# Reading an antibody interface on a putative homing endonuclease

A tryptophan sits in a loop of the target, a putative homing endonuclease from Candidatus Woesebacteria bacterium RBG_13_36_22. It belongs to a site of mixed charged and nonpolar residues, which an antibody Fv faces with its heavy chain (HC) and light chain (LC). All structures and binding effects here are computed, not measured.

Target sequence: MKIDRAKVYDKYGGHCAYCGVIITIKQMQVDHLWPLCLSYRLPEVNLNRSENLMPSCRKCNNHKHRMQLEMWRSELALQVTRLRKNTQFDRALRFGQVKITECRIVFYFESVIGV

Starting Fv: VH: QVQLTESGPGLVAPSQSLSITCTVSGFSITYATIHWVRQPPGKGLEWLVVIWYFILEGYNSALKSRLSISKDNSKSQVFLKMNSLQTDDTAMYYCAREDQKDYWGQGTTLTVSS VL: DIELTQSPATLSVTPGDSVSLSCRASQSIGNHLHWYQQKSHESPRLLIKYRSNLESGIPSRFSGSGSGTDFTLSINSVETEDFGMYFCQQNGILFVTFGGGTKLEIK

Computed backbone of the complex, before any changes:
């Protein structure tokens, strides 16, 4: 079965489904929301169906890699906690050069449907 | 406010089927991850099933043949069905949303007795 | 399937004592280990996520540690409100597994 890249690209108006950055169709990675390497756990599910195919920038695709979405959301939620252990980042916080905004991790595709 | 509320039949006879509904508010279930978990009286938590995004389902392997999960996005409802009930299926049944912060319903009691 | 073994099954202590609860996974789960508290007739309450991250609103006397297969929940100076059940839970491999629980009770 052949993936229609133009159809996937158009799902979110040329934005990465995850971070929302504008990408070109050449830059786009087609990401399986539920990764193919886990298909053995879901033998009855067609993982190439359009609902599971997401337009992604390379950075999001590389970081999500083989993670399920909720596992990846949880990893993203820890990023600031990890950064605060870095001495340079902590110093920037203490001297007011950086401000932390606490927020729920919301993916672009979730925001366009009113989560 | 995120809320989950379970509702079910309360009492059923052995060999019958169970259907329990989780009604949610404060979020869309279209992309949500919803779990069912049960707890027999005086015992620990037992994970049953998850439903995600577009009917991607994971089941507790010991119970897989008797379980199914489905949802109705327009009604904000998730449904748990269990067949061939026995008395050891008596438990509190919870639905829960997996997110950065977990949200649990208050639970609904199922008693399987003749 | 992955199993989580909690020990001890029951821990009897006096308020003010410091305690540690153990959770051991049958295979490595990295840092994807979470701790829940459950009091009588209540839904479970998340305490610690990802081994050591204290959930908002949880007192600082709770802390988590460990890695891979061996995890510990520590309570420094137990208070009367802390008595109840404690469950570990993993979501790093396959779907979800809960431990059997540790009952923390007053001596």
């Amino acid at each position: 079965m052949k993936i229609d890249r133009a159809k996937v690209y158009d799902k979110y108006g040329g934005h990465c489904a995850y971070c929302g950055v504008i990408i070109t169709i050449k830059q786009m990675q087609v990401d399986h929301l539920w990764p193919l390497c886990l298909s053995y756990r879901l033998p009855e599910v067609n993982l190439n169906r359009s609902e599971n195919l997401m337009p992604s920038c390379r950075k999001c695709n590389n970081h999500k890699h083989r993670m399920q979405l909720e596992m990846w959301r949880s990893e993203l939620a820890l990023q600031v906690t990890r950064l605060r252990k870095n001495t340079q980042f902590d110093r920037a916080l203490r001297f007011g050069q950086v401000k932390i905004t606490e927020c729920r991790i919301v993916f672009y595709f979730e925001s366009v449907i009113g989560v | 406010q995120v809320q989950l509320t379970e509702s079910g039949p309360g009492l059923v006879a052995p060999s019958q089927s169970l259907s329990i509904t989780c009604t949610v508010s404060g979020f869309s279930i279209t992309y949500a991850t919803i779990h069912w978990v049960r707890q027999p009286p005086g015992k620990g938590l037992e994970w049953l099933v998850v439903i995600w995004y577009f009917i991607l389902e994971g089941y507790n392997s010991a119970l897989k043949s008797r379980l199914s999960i489905s949802k109705d996005n327009s009604k904000s409802q998730v449904f748990l069905k269990m067949n061939s009930l026995q008395t050891d299926d008596t438990a509190m049944y919870y639905c829960a949303r997996e997110d950065q912060k977990d949200y649990w319903g208050q639970g609904t009691t199922l008693t399987v007795s003749s | 399937d992955i199993e989580l073994t909690q020990s001890p099954a029951t821990l009897s202590v006096t308020p003010g004592d410091s305690v540690s609860l153990s959770c051991r996974a049958s295979q490595s789960i990295g840092n994807h280990l979470h701790w829940y508290q459950q009091k009588s007739h209540e839904s479970p309450r998340l305490l610690i996520k990802y081994r050591s991250n204290l959930e908002s609103g949880i007192p600082s006397r709770f802390s988590g540690s460990g890695s891979g297969t061996d995890f510990t929940l520590s309570i420094n100076s137990v208070e009367t409100e802390d008595f109840g059940m404690y469950f570990c839970q993993q979501n790093g491999i396959l779907f979800v597994t809960f431990g059997g629980g540790t009952k923390l009770e007053i001596k």

Binder residues carry an HC or LC label, and unlabelled residues are the target's. Numbering runs sequentially along each chain, not by an antibody scheme. Each step mutates the incumbent, the best design so far.

## Step 1: HC 53 and 97

HC Y53 rests on L33, and HC R97 lies near the similarly charged R104. What follows from Y to L at position 53 with R to D at position 97?

Result: The modelled interface deteriorates, and the starting design stays. No reliable pose emerges, so contacts cannot explain the loss or assign it to either mutation.

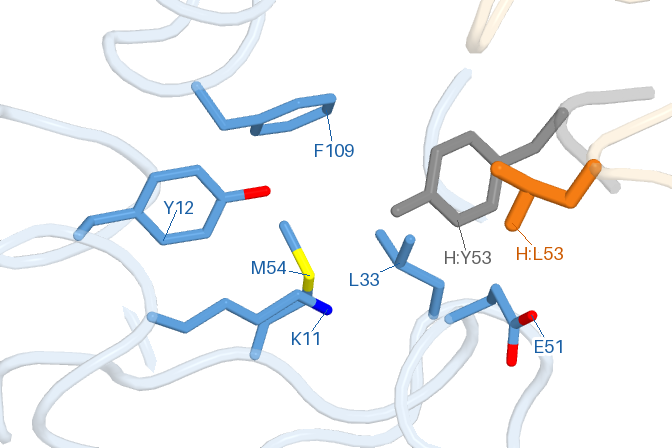
HC Y to L at position 53 near L33, E51 and F109, with the old side chain gray, the new one orange and target residues blue. Each close-up shows one of several predicted models, with close polar atoms joined by dashes; the text follows the consensus of the predictions, so the two can differ.

## Step 2: HC 54

HC F54 lies against R49, E51 and N52. How does F to D at position 54 fare?

Result: Computed binding goes up, making this the incumbent. HC D54 only grazes R49, but neighbouring HC Y53 gains hydrogen bonds to R73 and E110 and packing against F109. Removing a bulky ring from a polar patch may let the loop settle differently.

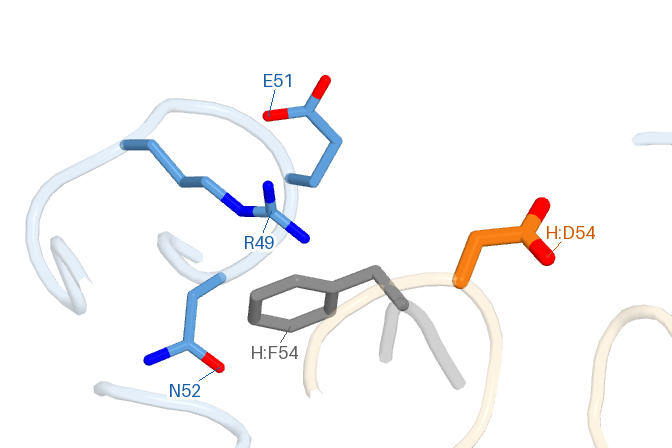
HC F to D at position 54, with R49, E51 and N52.

## Step 3: LC 93

LC I93 has no steady contact with the target. Can I to L at position 93 matter?

Result: The predicted effect is positive, and the mutation is kept. LC L93 meets Y40 and R41, while a backbone hydrogen bond to Q68 passes from LC N91 to LC G92. Moving the side chain's branch point outward plausibly helps the loop fit.

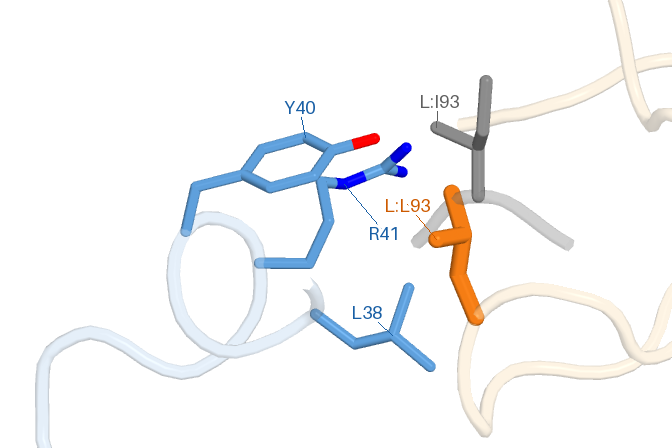
LC I to L at position 93, with L38, Y40 and R41.

## Step 4: HC 56, LC 53 and 92

HC L56 touches W34, L42 and V45, LC N53 touches L78, and the LC G92 backbone bonds to Q68. What comes of HC L to R at position 56, LC N to V at position 53 and LC G to D at position 92?

Result: This is a far poorer predicted binder, and the incumbent stands. There is no dependable pose to inspect. Placing a charge against the nonpolar W34 patch is one possible cause, but the mutations are not separated.

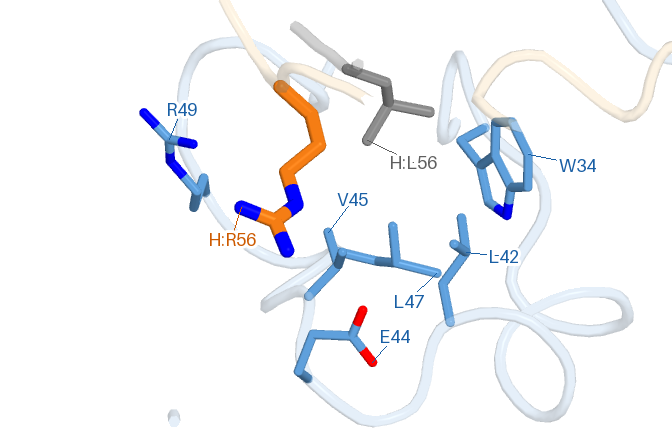
HC L to R at position 56, near W34, L42 and V45.

## Step 5: HC 99, LC 32

HC D99 forms salt bridges with R73 and R104 but sits near the like charge of E70. LC H32 contacts Q68 and M71. What happens with HC D to G at position 99 and LC H to Y at position 32?

Result: The modelled interface improves, and both mutations carry forward. LC Y32 keeps the packing and adds a hydrogen bond to the Q68 backbone. HC G99 merely brushes E70, while HC Q100 gains contact with R73 and I105. Less repulsion, the new contacts or both may outweigh the lost salt bridges.

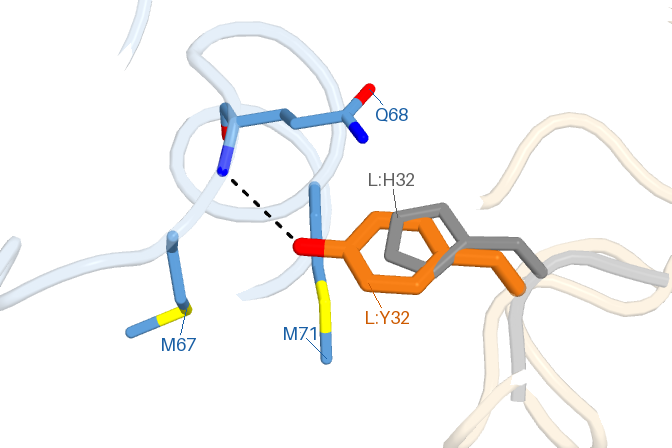
LC H to Y at position 32, with M67, Q68 and M71.

## Step 6: LC 94

LC L94 leans on W34 and L42. What does an aromatic ring do here, with L to F at position 94?

Result: Computed binding is about level, so leucine stays. LC F94 lies against R41 instead, apparently an even trade.

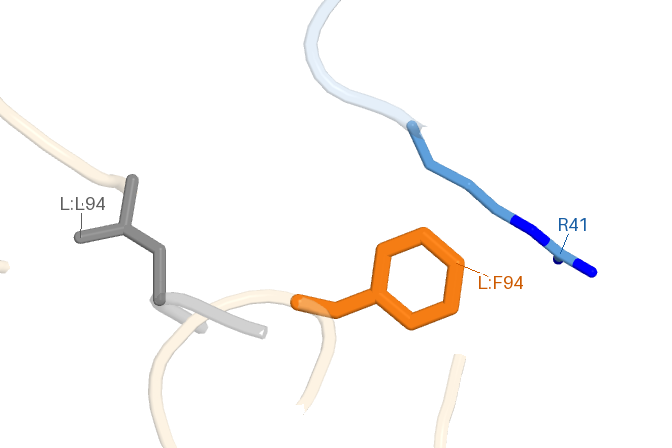
LC L to F at position 94 beside R41, with the old binder laid onto the new pose.

## Step 7: LC 94

Leucine still contacts W34 and L42. How does a more flexible chain behave, with LC L to M at position 94?

Result: The predicted effect is neutral, and the incumbent holds. LC M94 also meets R41, which suggests that the loop has comparable alternative placements.

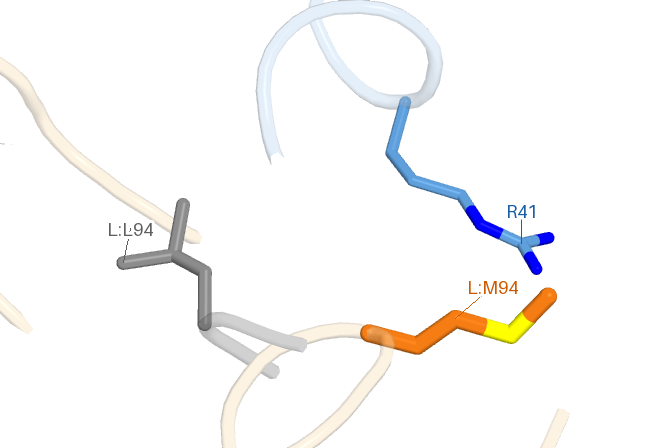
LC L to M at position 94 beside R41, with the old binder superposed on the new pose.

## Step 8: LC 50

LC Y50 packs against E70, M71 and S74 and hydrogen bonds to the M71 backbone. What is the effect of removing its hydroxyl, with Y to F at position 50?

Result: The designs roughly tie by the score, and tyrosine remains. LC F50 preserves the packing without the hydrogen bond, so that bond seems to add little.

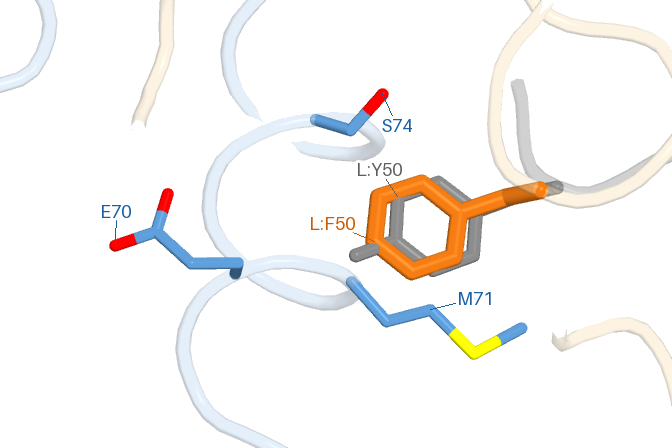
LC Y to F at position 50, with E70, M71 and S74.

## Step 9: LC 94

LC L94 has nonpolar partners in W34 and L42. What if it turns polar, through L to N at position 94?

Result: Predicted binding hardly moves, and the mutation is not kept. LC N94 touches R41 and hydrogen bonds to it, perhaps offsetting the lost nonpolar contact.

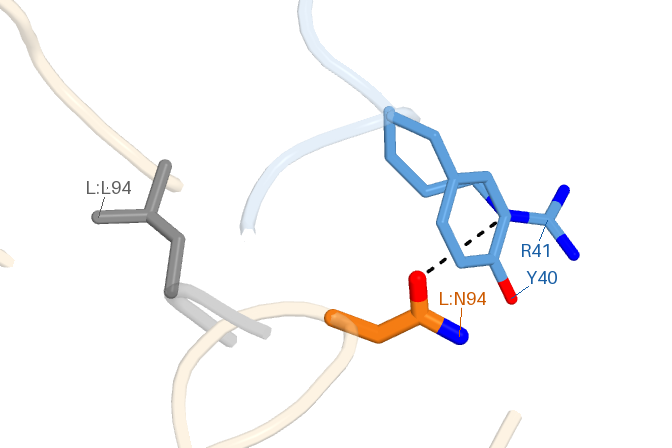
LC L to N at position 94 near Y40 and R41, with the old binder overlaid on the new pose.

## Step 10: HC 98

HC E98 rests against another acid, E70. Where does E to Y at position 98 lead?

Result: The modelled interface is about as good as before, leaving the incumbent in place. HC Y98 still contacts E70. Changes elsewhere may cancel: the HC Q100 backbone gains a hydrogen bond to E70, while HC Y53 loses its bond to R73.

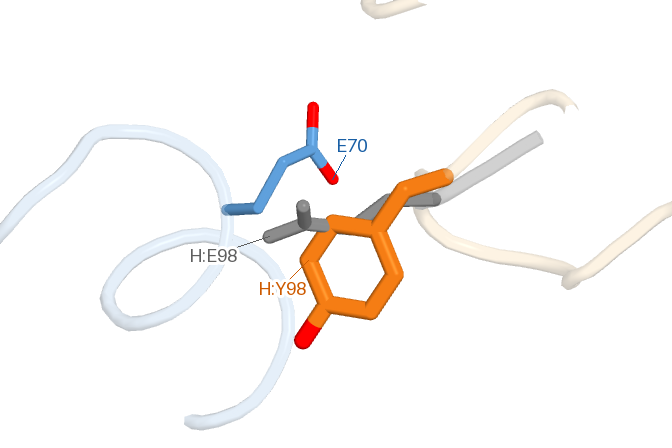
HC E to Y at position 98, beside E70.

## Step 11: HC 31 and 58, LC 93

HC Y31 contacts F109, E110 and I113, HC G58 has no steady partner, and LC L93 now only skims L38, Y40, R41 and Q68. How do HC Y to I at position 31, HC G to L at position 58 and LC L to D at position 93 fare together?

Result: The variant is superior by the score and becomes the incumbent. HC I31 lies against E110, I113 and G114, HC L58 reaches L42, and LC D93 forms a salt bridge with R41. Both the nonpolar contact and the charge pairing could help, though no mutation can take sole credit.

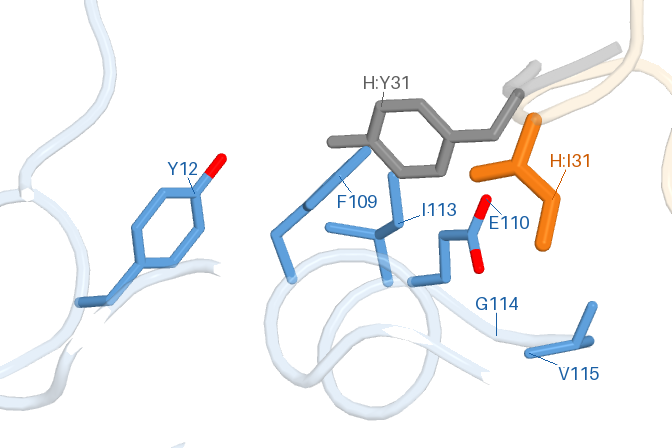
HC Y to I at position 31, near F109, E110, I113 and G114.

## Step 12: HC 53, LC 92 and 95

HC Y53 bonds to R73 and E110 and touches F109. LC G92 brushes L38 and Q68, and LC F95 rests on R41 and L42. What follows from HC Y to D at position 53, LC G to Y at position 92 and LC F to Y at position 95?

Result: Computed binding goes down, and the mutations are dropped. HC D53 only grazes E51, the LC Y92 backbone bonds to Q68, and LC Y95 keeps L42 but not R41. An acid near E51 may be unwelcome, but the LC changes could also contribute.

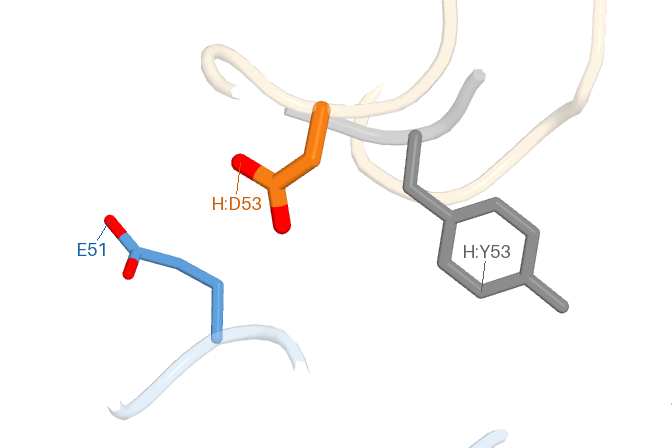
HC Y to D at position 53 beside E51, with the old binder laid onto the new pose.

## Step 13: HC 31, LC 32 and 50

HC I31 touches E110, I113 and G114. LC Y32 covers Q68 and M71, and LC Y50 covers E70, M71 and S74, each also bonding to the target backbone. What about HC I to P at position 31, LC Y to L at position 32 and LC Y to Q at position 50?

Result: The predicted effect is strongly negative, so the incumbent stays. HC P31 meets I113 and V115, LC L32 retains only M71, and LC Q50 scarcely reaches its former partners. Losing both rings around M71 is a likely cause, although proline may also strain its loop.

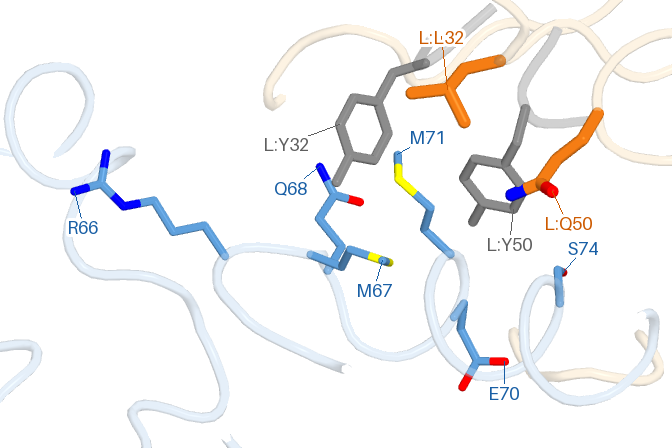
LC Y to Q at position 50 and Y to L at position 32, near Q68, E70, M71 and S74.

## Step 14: LC 50

LC Y50 spans E70, M71 and S74. How does Y to L at position 50 perform alone?

Result: The modelled interface deteriorates sharply, and tyrosine is retained. LC L50 contacts only M71, and LC N53 loses its hydrogen bonds to S74 and E75. Since phenylalanine is tolerated, a flat ring appears to matter more than nonpolar character alone.

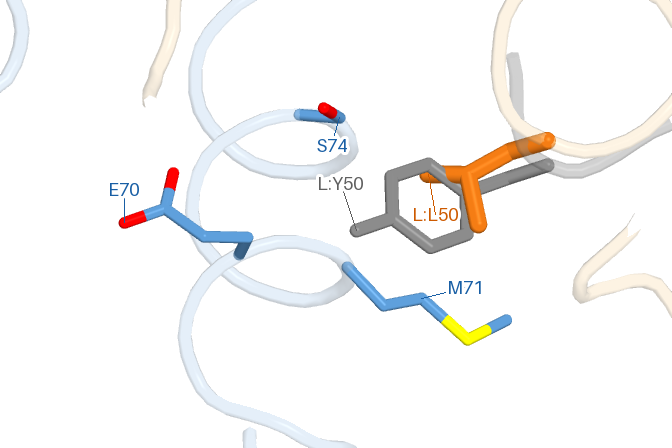
LC Y to L at position 50, with E70, M71 and S74.

## Step 15: HC 28

HC S28 makes glancing contact with G114. Does S to N at position 28 shift anything?

Result: Computed binding is essentially unchanged, as is the incumbent. HC N28 only brushes I113 and G114, probably too lightly to matter.

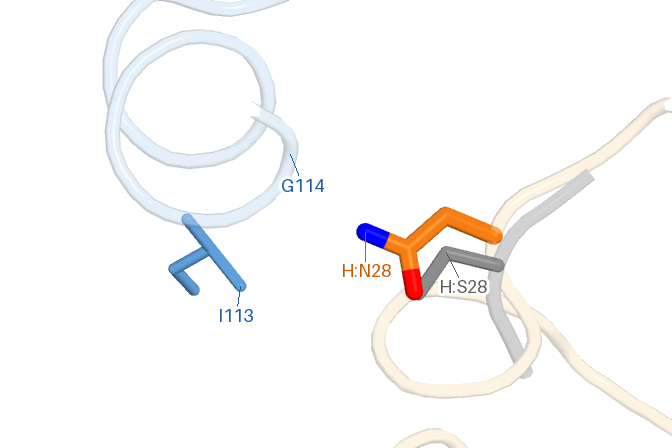
HC S to N at position 28, with I113 and G114.

## Step 16: HC 30

HC T30 now just grazes I113. What does a larger nonpolar group bring, with T to L at position 30?

Result: This is a comparable predicted binder and is not adopted. HC L30 also just grazes I113, so the extra bulk seems to go unused.

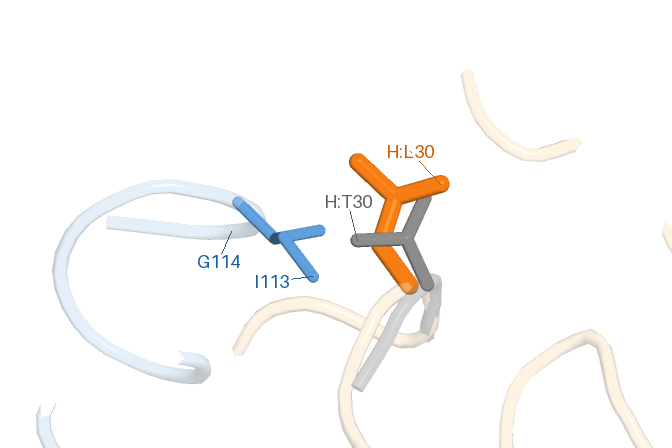
HC T to L at position 30, with I113 and G114.

## Step 17: HC 53

HC Y53 hydrogen bonds to R73 and E110 and lies against F109. What does Y to L at position 53 do by itself?

Result: The predicted effect is about neutral, and tyrosine stays. HC L53 finds L69, while HC I31 gains F109, HC I55 gains L33 and HC L56 gains L42. This packing may compensate for the lost bonds. It also casts suspicion on HC D97 in step 1, though the surrounding design differs.

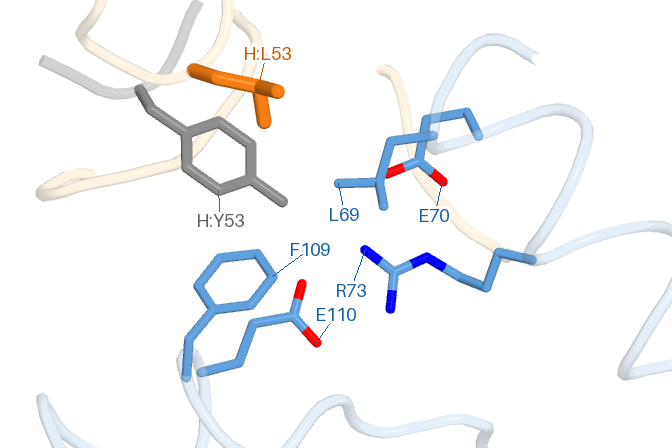
HC Y to L at position 53, near L69, R73, F109 and E110.

## Step 18: LC 50

The LC Y50 ring lies across E70, M71 and S74. What happens with only a methyl group, through Y to A at position 50?

Result: The variant is inferior by the score and is set aside. LC A50 touches only M71, and LC N53 again loses its bonds to S74 and E75. The drop is milder than with leucine, possibly because LC K49 gains a hydrogen bond to S74.

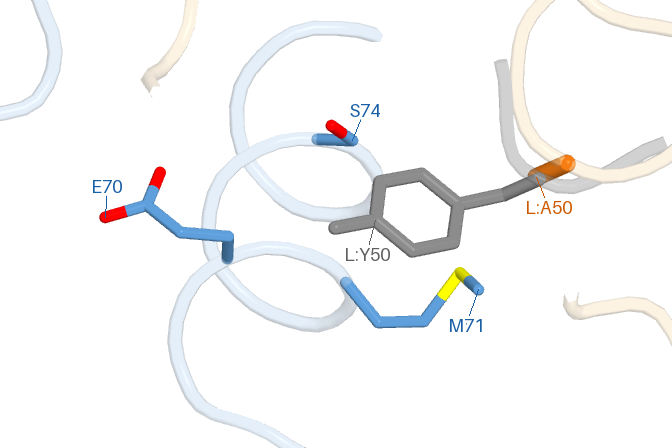
LC Y to A at position 50, with E70, M71 and S74.

## The final design and what the target favors

The incumbent from step 11 is best overall and a far better predicted binder than the start, with a confidently modelled interface. Its new residues are HC I31, HC D54, HC L58, HC G99, LC Y32 and LC D93.

Final Fv: VH: QVQLTESGPGLVAPSQSLSITCTVSGFSITIATIHWVRQPPGKGLEWLVVIWYDILELYNSALKSRLSISKDNSKSQVFLKMNSLQTDDTAMYYCAREGQKDYWGQGTTLTVSS VL: DIELTQSPATLSVTPGDSVSLSCRASQSIGNYLHWYQQKSHESPRLLIKYRSNLESGIPSRFSGSGSGTDFTLSINSVETEDFGMYFCQQNGDLFVTFGGGTKLEIK

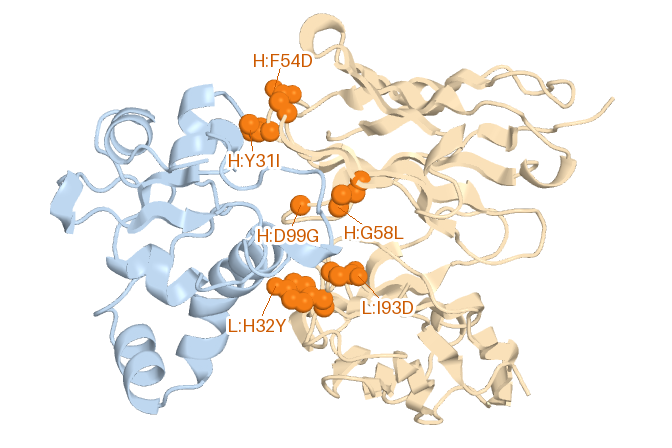
The whole final complex, with the target pale blue, the binder pale orange and side chains that differ from the start as orange spheres.

The predictions favor aromatic rings around M71. The evidence is clearest at LC 50, where tyrosine or phenylalanine serves, while support for LC Y32 comes from combined mutations. Nearby, polar LC N53 bonds to S74, E75 and R82. Nonpolar HC W52, HC L56, HC L58 and LC F95 cover the region around W34 and L42, HC I31 meets I113, and HC Q100 bonds to the I105 backbone, though their individual contributions are untested.

Near the target's loop arginines, the predictions prefer aspartate to phenylalanine at HC 54 and, as part of a combined change, favor it at LC 93. HC 53 accepts tyrosine or leucine, and LC 94, HC 28, HC 30 and HC 98 tolerate the substitutions tried.

Above all, the predictions argue against removing the ring at LC 50. More tentatively, since each appears only alongside other mutations, they discourage arginine at HC 56 and aspartate at HC 53 or HC 97.